# Side-chain swaps in a minibinder against a putative pterin-4-alpha-carbinolamine dehydratase

The target is a putative pterin-4-alpha-carbinolamine dehydratase from Kangiella.

Target sequence: MEQLASVQLSKQECVHNDDSKKPLGDDTRDTLLKEQLPEWNYDADKGEVSRKFKFKNYYHTMAFVNAVAWIANKQAHHPDLEVSYGHCLVRYTTHDAGNSLCLNDLICAAHIDALDNNGSFGPNFQD

Starting binder sequence: DVVVDAGGMRVIFKNLENIKKIGMFAMRLLQERYREEAKGKSEEEKQKIRERFKKIDDLWNEYYHELSDAGIKVSEEEAEALIDKLIKEN

Folding the sequences together gives this model.
Amino acid sequence: MEQLASVQLSKQECVHNDDSKKPLGDDTRDTLLKEQLPEWNYDADKGEVSRKFKFKNYYHTMAFVNAVAWIANKQAHHPDLEVSYGHCLVRYTTHDAGNSLCLNDLICAAHIDALDNNGSFGPNFQD
Amino acid sequence: DVVVDAGGMRVIFKNLENIKKIGMFAMRLLQERYREEAKGKSEEEKQKIRERFKKIDDLWNEYYHELSDAGIKVSEEEAEALIDKLIKEN
Repeated sequence: MEQLASVQLSKQECVHNDDSKKPLGDDTRDTLLKEQLPEWNYDADKGEVSRKFKFKNYYHTMAFVNAVAWIANKQAHHPDLEVSYGHCLVRYTTHDAGNSLCLNDLICAAHIDALDNNGSFGPNFQD
Repeated sequence: DVVVDAGGMRVIFKNLENIKKIGMFAMRLLQERYREEAKGKSEEEKQKIRERFKKIDDLWNEYYHELSDAGIKVSEEEAEALIDKLIKEN
């Protein structure tokens, strides 16, 4: 029963069945957020988690947006995004659970946290 | 703002038109200024110039990011003037 708290979310895959639309219990949700998603903000009124990712230039921002799209399509669970020049706000909730936070939301958030954002994009300054 | 529904993902793009115009312009301008300064230099000298221009690019991106977040539209002429100021000062 406590397998989810002991299993790294980024190594799990989204599941699409009747159980995947069950809102997380308060204790399970809070434990997973604290232990595995400390940089994500939980909004209890909206039933959503969000994180703003910052980038040094628009090339990095758009590379990230494309990587998020890849994860969302692979997991068949999609966020809402706000994209500006040097940051991207990622928001996850499960609409079919009455806009509540479900395990798939946290799995996808963890996959996004696992992205390697250390690349260098921009002018290569060549002759 | 431009809103796109991409197959289940809703994306709001902030300040997209100015970002598209100025982002490519600034990148090409910085590359052009590098080439002007690097002409005739040794590879050791060119590497130091590249490092300085990477710093200048970082400063430009920090500045433009702030203006873009404030909704301030930047022209190509304004971007060029700022980039040339950053090159002179750094």

All structures and outcomes described here are model predictions, and none comes from an experiment.

## Step 1: Tyr34Gln/Lys46Asn

Tyr34Gln/Lys46Asn is predicted to be tolerated, and the starting design remains the current lead. In the binder, Tyr34 of helix 1 lies against target Phe125 and Gln126 and hydrogen-bonds to Asp127, with which Lys46 of helix 2 forms a salt bridge. Neither replacement keeps a steady contact, which suggests that these links to the target's C-terminal tail are dispensable.

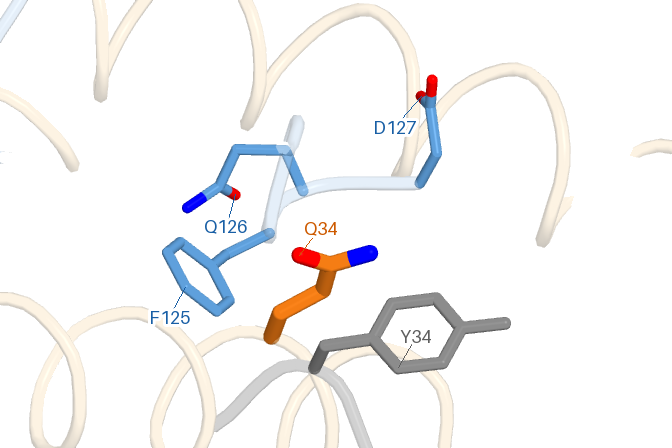
Binder Tyr34Gln, with the old side chain in gray, the new one in orange, and target Phe125, Gln126 and Asp127 in blue. In every panel, a dashed line is a polar contact in that particular model; the text goes by what most predictions agree on, which may be fewer bonds.

## Step 2: Tyr34Met/Tyr64Leu

Computed binding goes down with Tyr34Met/Tyr64Leu, and the pair is dropped. It removes two binder rings, one against the target's tail and one, in helix 2, against target Tyr85. The variant cannot be placed reliably on the target, so its contacts are unknown. Since step 1 tolerates losing Tyr34, position 64 is the likelier cause, though neither swap is isolated.

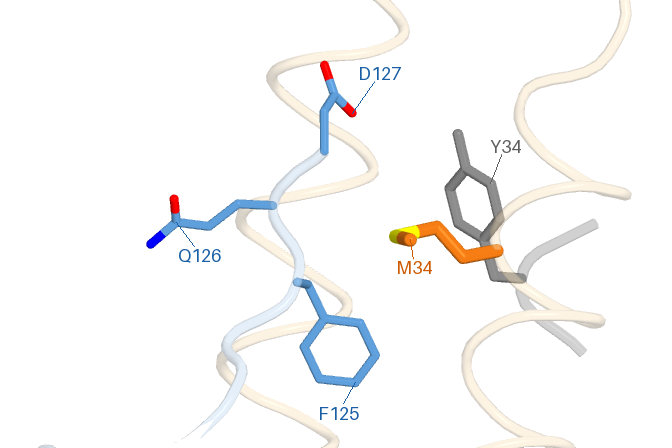
Binder Tyr34Met with target Phe125, Gln126 and Asp127.

## Step 3: Arg50Gln

Arg50Gln leaves predicted affinity about the same and is not kept. Binder Arg50, in helix 2, rests against target Phe125 and hydrogen-bonds to its backbone. Glutamine loses the packing but bonds to the backbone of both Asn124 and Phe125, so a neutral polar group appears sufficient.

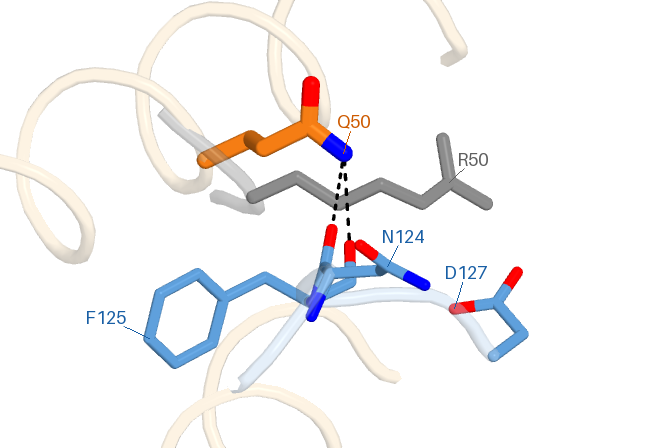
Binder Arg50Gln beside target Asn124, Phe125 and Asp127.

## Step 4: Asp58Glu

Computed binding holds steady with Asp58Glu, and the current lead stands. Binder Asp58, in helix 2, forms a salt bridge with target Lys56. The longer glutamate keeps the charge but finds no lasting partner, implying that the bridge contributes little.

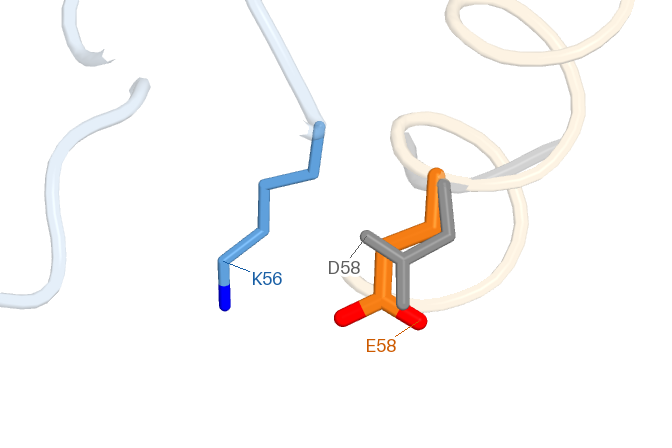
Binder Asp58Glu and target Lys56.

## Step 5: Leu30Phe

The Leu30Phe swap is predicted to be tolerated but is not adopted. Either side chain at this site in binder helix 1 meets target Phe125. An aliphatic group seems to cover that ring as well as an aromatic one does.

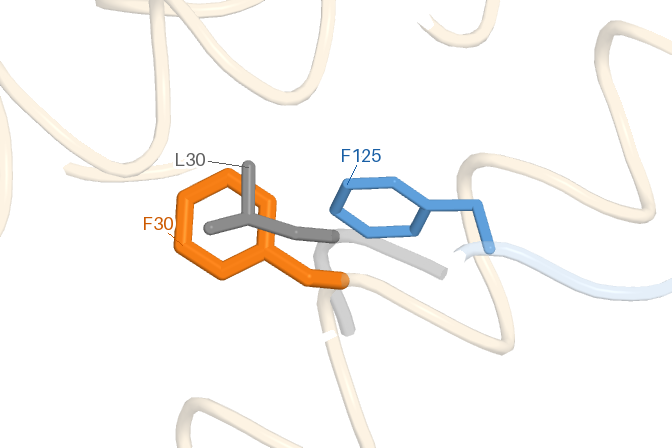
Binder Leu30Phe next to target Phe125.

## Step 6: Ala6Tyr

Ala6Tyr is expected to enhance affinity and enters the current lead. Alanine in binder strand 1 has no steady target contact, whereas tyrosine reaches Met62, Val65 and Asn66 on a target helix and hydrogen-bonds to Asn66. Nearby, the backbone of binder Gly7 gains a hydrogen bond to target Asn73, while binder Met9 and Val11 pick up target Val68 and Val83, respectively. The large ring with its polar tip probably fills unused space and settles this edge of the binder against the helix.

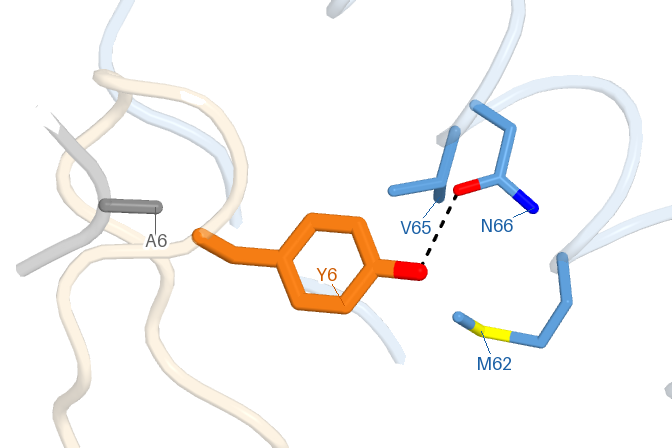
Binder Ala6Tyr with target Met62, Val65 and Asn66.

## Step 7: Phe13Val/Tyr64Leu

Phe13Val/Tyr64Leu is predicted to be severely damaging and is discarded. Phe13, in binder strand 2, covers target Met62 and Val83, while the small valine only grazes Val83. Binder Leu64 still meets target Tyr85, but neighboring contacts shift, and binder Ile19 loses target Tyr58. Reduced hydrophobic burial is a plausible cause, to which both swaps may contribute.

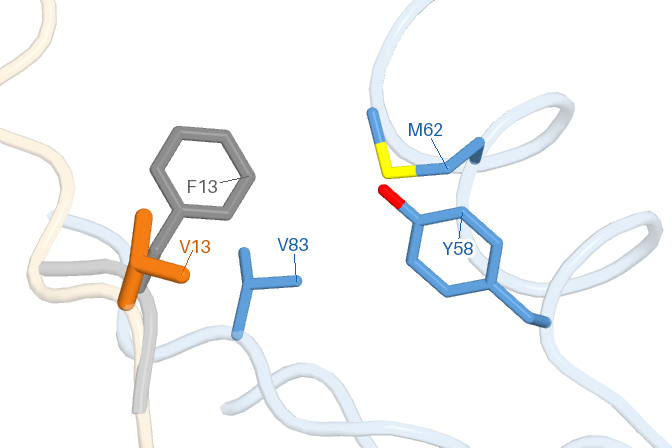
Binder Phe13Val among target Tyr58, Met62 and Val83.

## Step 8: Arg35His

With Arg35His, computed binding is essentially unchanged, so the current lead stays. Binder Arg35, in helix 1, hydrogen-bonds to the backbone of target Gln126 and lies along Asp127. The shorter histidine merely brushes them, and binder Gln31 and Tyr34 also lose hydrogen bonds there. Polar links to the tail again seem to matter little.

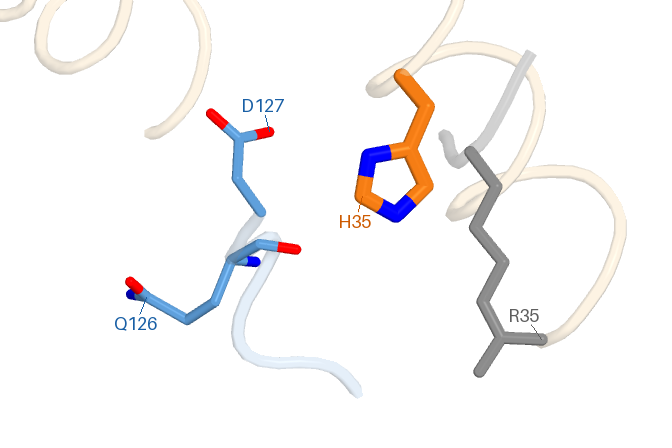
Binder Arg35His near target Gln126 and Asp127.

## Step 9: Arg10Tyr

Arg10Tyr is expected to leave affinity much as it is and is not carried forward. This residue of binder strand 2 pairs with target Leu81 through a backbone hydrogen bond, which either side chain allows. Tyrosine adds contact with target Asp80, to no evident benefit.

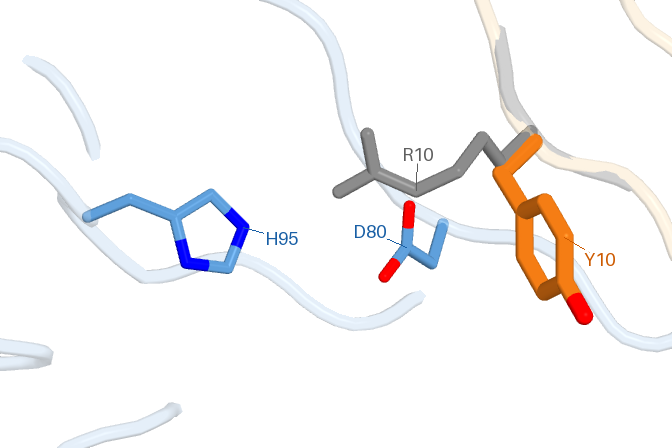
Binder Arg10Tyr with target Asp80 and His95.

## Step 10: Met9Tyr/Tyr64Ala

Computed binding goes down sharply with Met9Tyr/Tyr64Ala, which is rejected. Flexible Met9, in binder strand 2, nestles among target Val68, Ala69, His78, Pro79 and Leu81. Tyrosine retains only His78 and Pro79, and binder Tyr6 and Gly7 lose their hydrogen bonds to the target helix, as if the rigid ring fits poorly. Binder Ala64 still touches target Tyr85 but offers less surface, so either swap could be responsible.

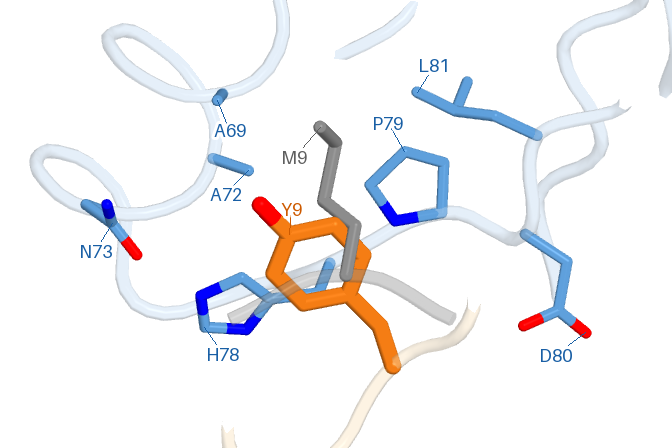
Binder Met9Tyr with target residues including Ala69, His78, Pro79 and Leu81.

## Step 11: Ile12Tyr/Tyr34Leu

Ile12Tyr/Tyr34Leu is expected to reduce affinity greatly and is set aside. Ile12, in binder strand 2, makes backbone hydrogen bonds with target Leu81 and Val83 and leans on Glu82, while binder Tyr34 meets the tail. No dependable model of the new complex emerges. Given step 1, a bulky ring disturbing the strand pairing is a reasonable guess, but unproven.

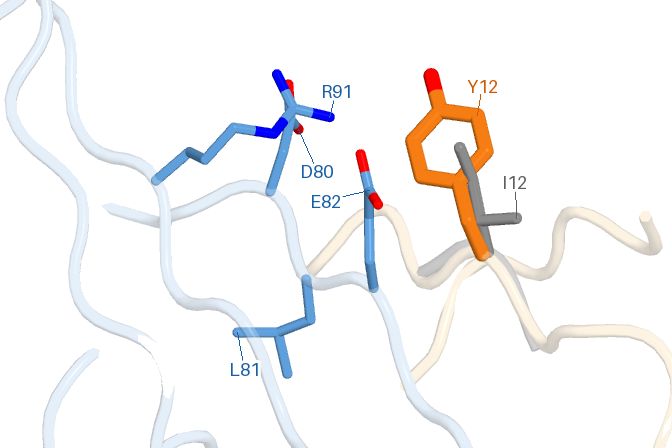
Binder Ile12Tyr beside target Asp80, Leu81, Glu82 and Arg91.

## Step 12: Phe13Leu

Phe13Leu is predicted to be tolerated, without displacing the current lead. The binder's leucine gives up target Met62 but stays against Val83, which valine scarcely reaches in step 7. A sufficiently long hydrophobic side chain apparently serves here without being aromatic.

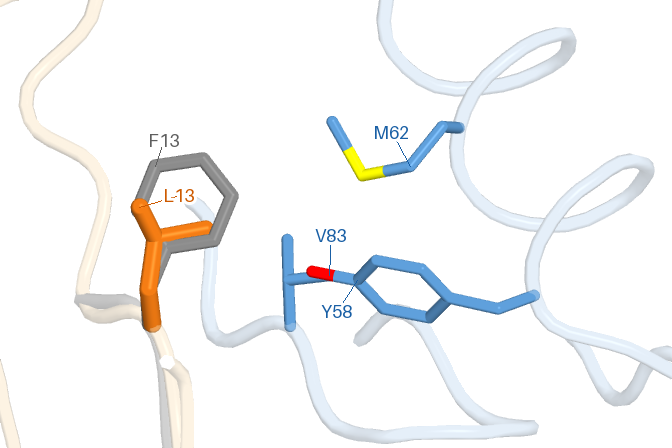
Binder Phe13Leu with target Tyr58, Met62 and Val83.

## Step 13: His65Ser

Computed binding goes up with His65Ser, which joins Ala6Tyr in the current lead. His65, in binder helix 2, contacts target Tyr85, Gly86 and His87 and hydrogen-bonds to His87. Serine touches only Tyr85, so the contacts do not explain the gain. A smaller residue may relieve crowding against this target loop.

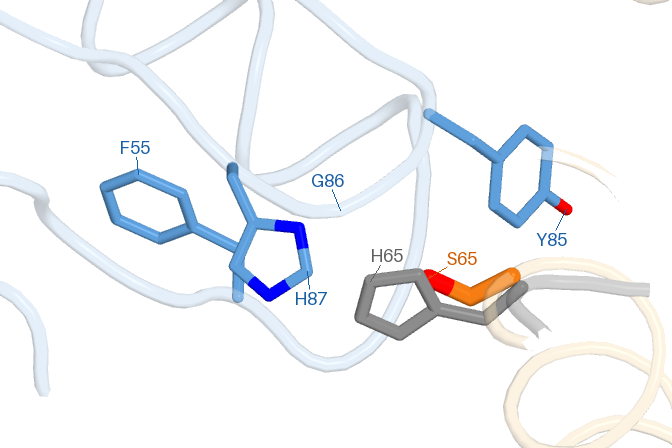
Binder His65Ser near target Phe55, Tyr85, Gly86 and His87.

## Step 14: Tyr64Phe

Tyr64Phe is predicted to be damaging, so the binder keeps its tyrosine. Both rings sit against target Tyr85, and the contacts do not reveal why the hydroxyl matters. This single swap does strengthen the suspicion that replacing Tyr64 contributes to the losses in steps 2, 7 and 10.

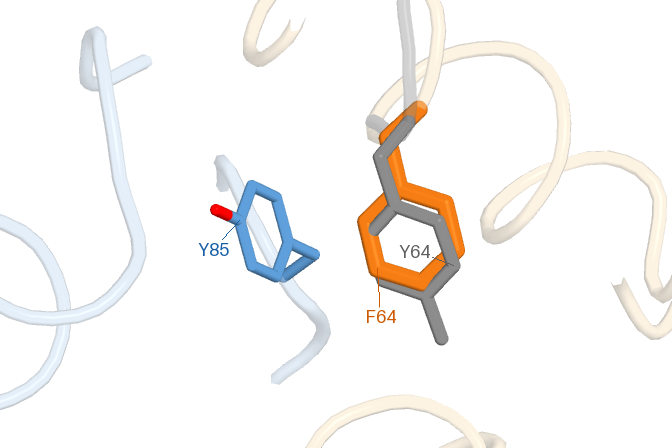
Binder Tyr64Phe and target Tyr85.

## Step 15: Ile12Thr

Ile12Thr makes little difference to computed binding and is not retained. The binder's threonine preserves the backbone bonds to target Leu81 and Val83 and the contact with Glu82. Like isoleucine, it is beta-branched and suits a strand, so shape may count for more than hydrophobicity here.

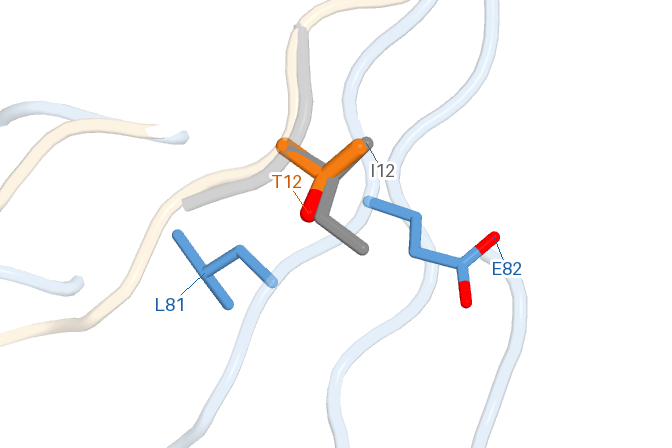
Binder Ile12Thr alongside target Leu81 and Glu82.

## Step 16: Tyr34Phe

Predicted affinity stays level with Tyr34Phe, and the current lead is unchanged. Without its hydroxyl, the binder's ring cannot hydrogen-bond to target Asp127, yet it still lies against Phe125, Gln126 and Asp127. As in step 8, that bond looks expendable.

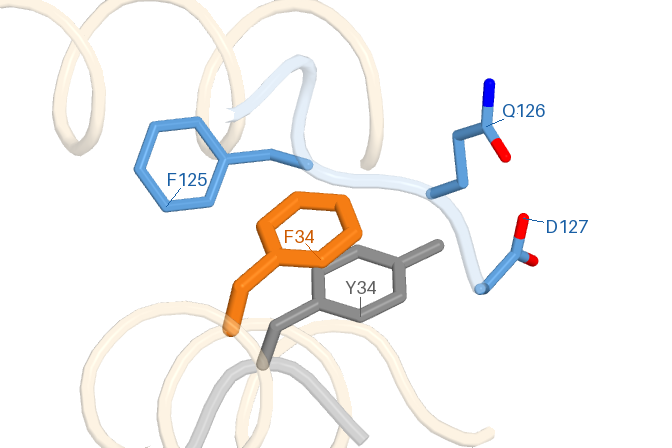
Binder Tyr34Phe with target Phe125, Gln126 and Asp127.

## Step 17: Gly23Ala/Glu62Leu

Gly23Ala/Glu62Leu is predicted to be advantageous, and both swaps pass into the current lead. Gly23, in binder helix 1, has no steady target contact, and alanine only skims target Tyr59 and Tyr85. In binder helix 2, Glu62 has a marginal contact with target Lys56 that leucine lacks. Such small changes hardly explain the result. Both new residues favor helices and may stabilize the binder's fold, but their effects cannot be separated.

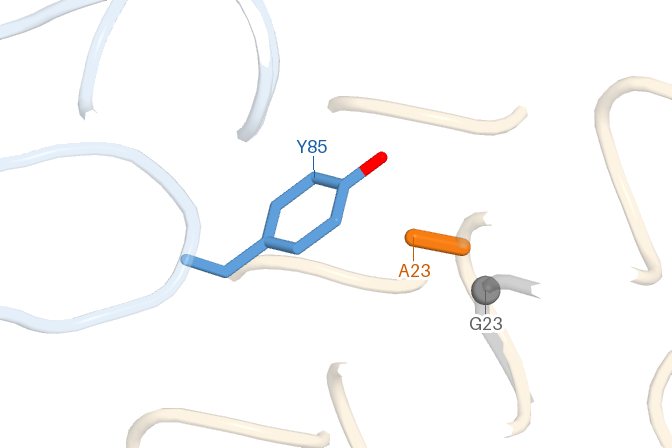
Binder Gly23Ala near target Tyr85.

## Step 18: Gly7Arg/Phe53Ile

A large drop in computed binding follows Gly7Arg/Phe53Ile, and neither swap is kept. Gly7, in a binder loop, bonds through its backbone to target Asn73, and Phe53, in binder helix 2, rests on target Phe125. The variant's placement is too uncertain to interpret. The loop may need glycine's flexibility, the tail may need the aromatic partner, or both.

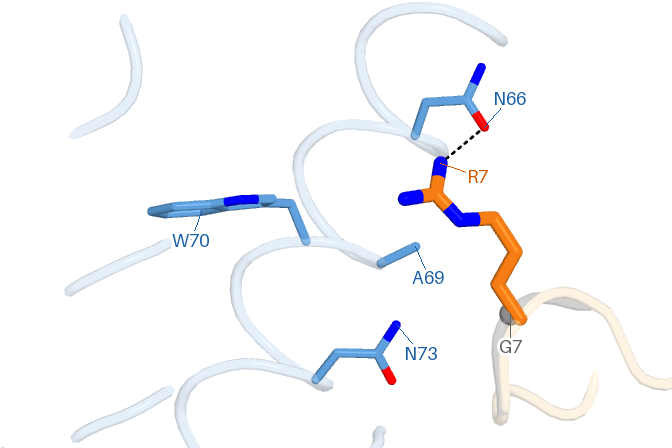
Binder Gly7Arg with target Asn66, Ala69, Trp70 and Asn73.

## Step 19: Asp69Gln

Asp69Gln is expected to reduce affinity and is left out. Both residues, in binder helix 2, touch and hydrogen-bond to target His87, so the contacts leave the loss unexplained. Aspartate's charge or shorter reach may suit the histidine better.

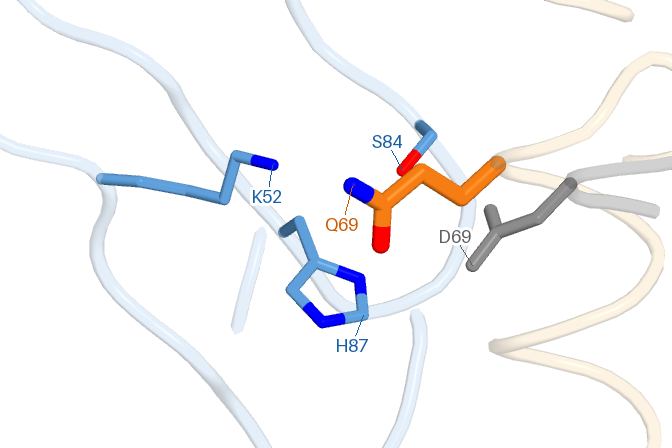
Binder Asp69Gln beside target Lys52, Ser84 and His87.

## Final design: Ala6Tyr/Gly23Ala/Glu62Leu/His65Ser

The best design is the lead from step 17. Its computed binding is far better than that of the starting design, and its interface is predicted with confidence.

Final binder sequence: DVVVDYGGMRVIFKNLENIKKIAMFAMRLLQERYREEAKGKSEEEKQKIRERFKKIDDLWNLYYSELSDAGIKVSEEEAEALIDKLIKEN

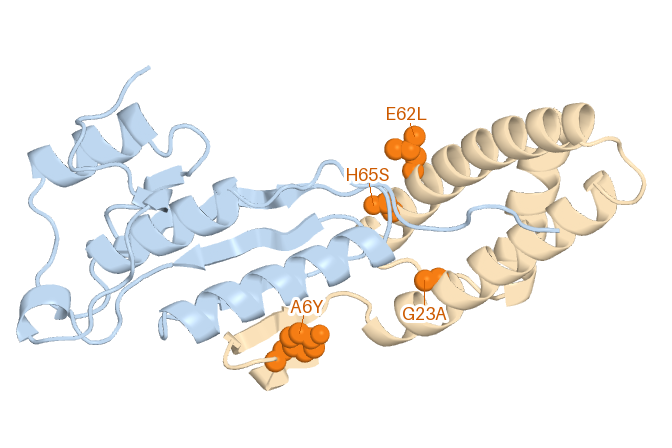
The final complex, with the target in pale blue, the binder in pale orange and the side chains that differ from the start as orange spheres.

## What the predictions favor

The predictions favor a binder strand whose backbone, at positions 10, 12 and 14, pairs with target Leu81 and Val83. Along it, they support flexible Met9, a beta-branched residue at 12, and phenylalanine or leucine at 13. Binder Tyr6 and Gly7 extend the interface onto the target helix at Asn66 and Asn73.

Around target Tyr85 and His87, the preferred binder residues are tyrosine at 64, a small serine at 65 and aspartate at 69. Binder Ala23 and Leu62 are favored as a pair. Target Phe125 lies against binder Leu30 and Phe53, among others, while the polar contacts with the tail and the salt bridge to target Lys56 appear negotiable.

The clearest swaps to avoid are Tyr64Phe and Asp69Gln, and every variant lacking binder Tyr64 has lower predicted affinity. Arginine at binder position 7, tyrosine at 9 or 12, valine at 13 and isoleucine at 53 also warrant caution, although each appears only alongside a second swap.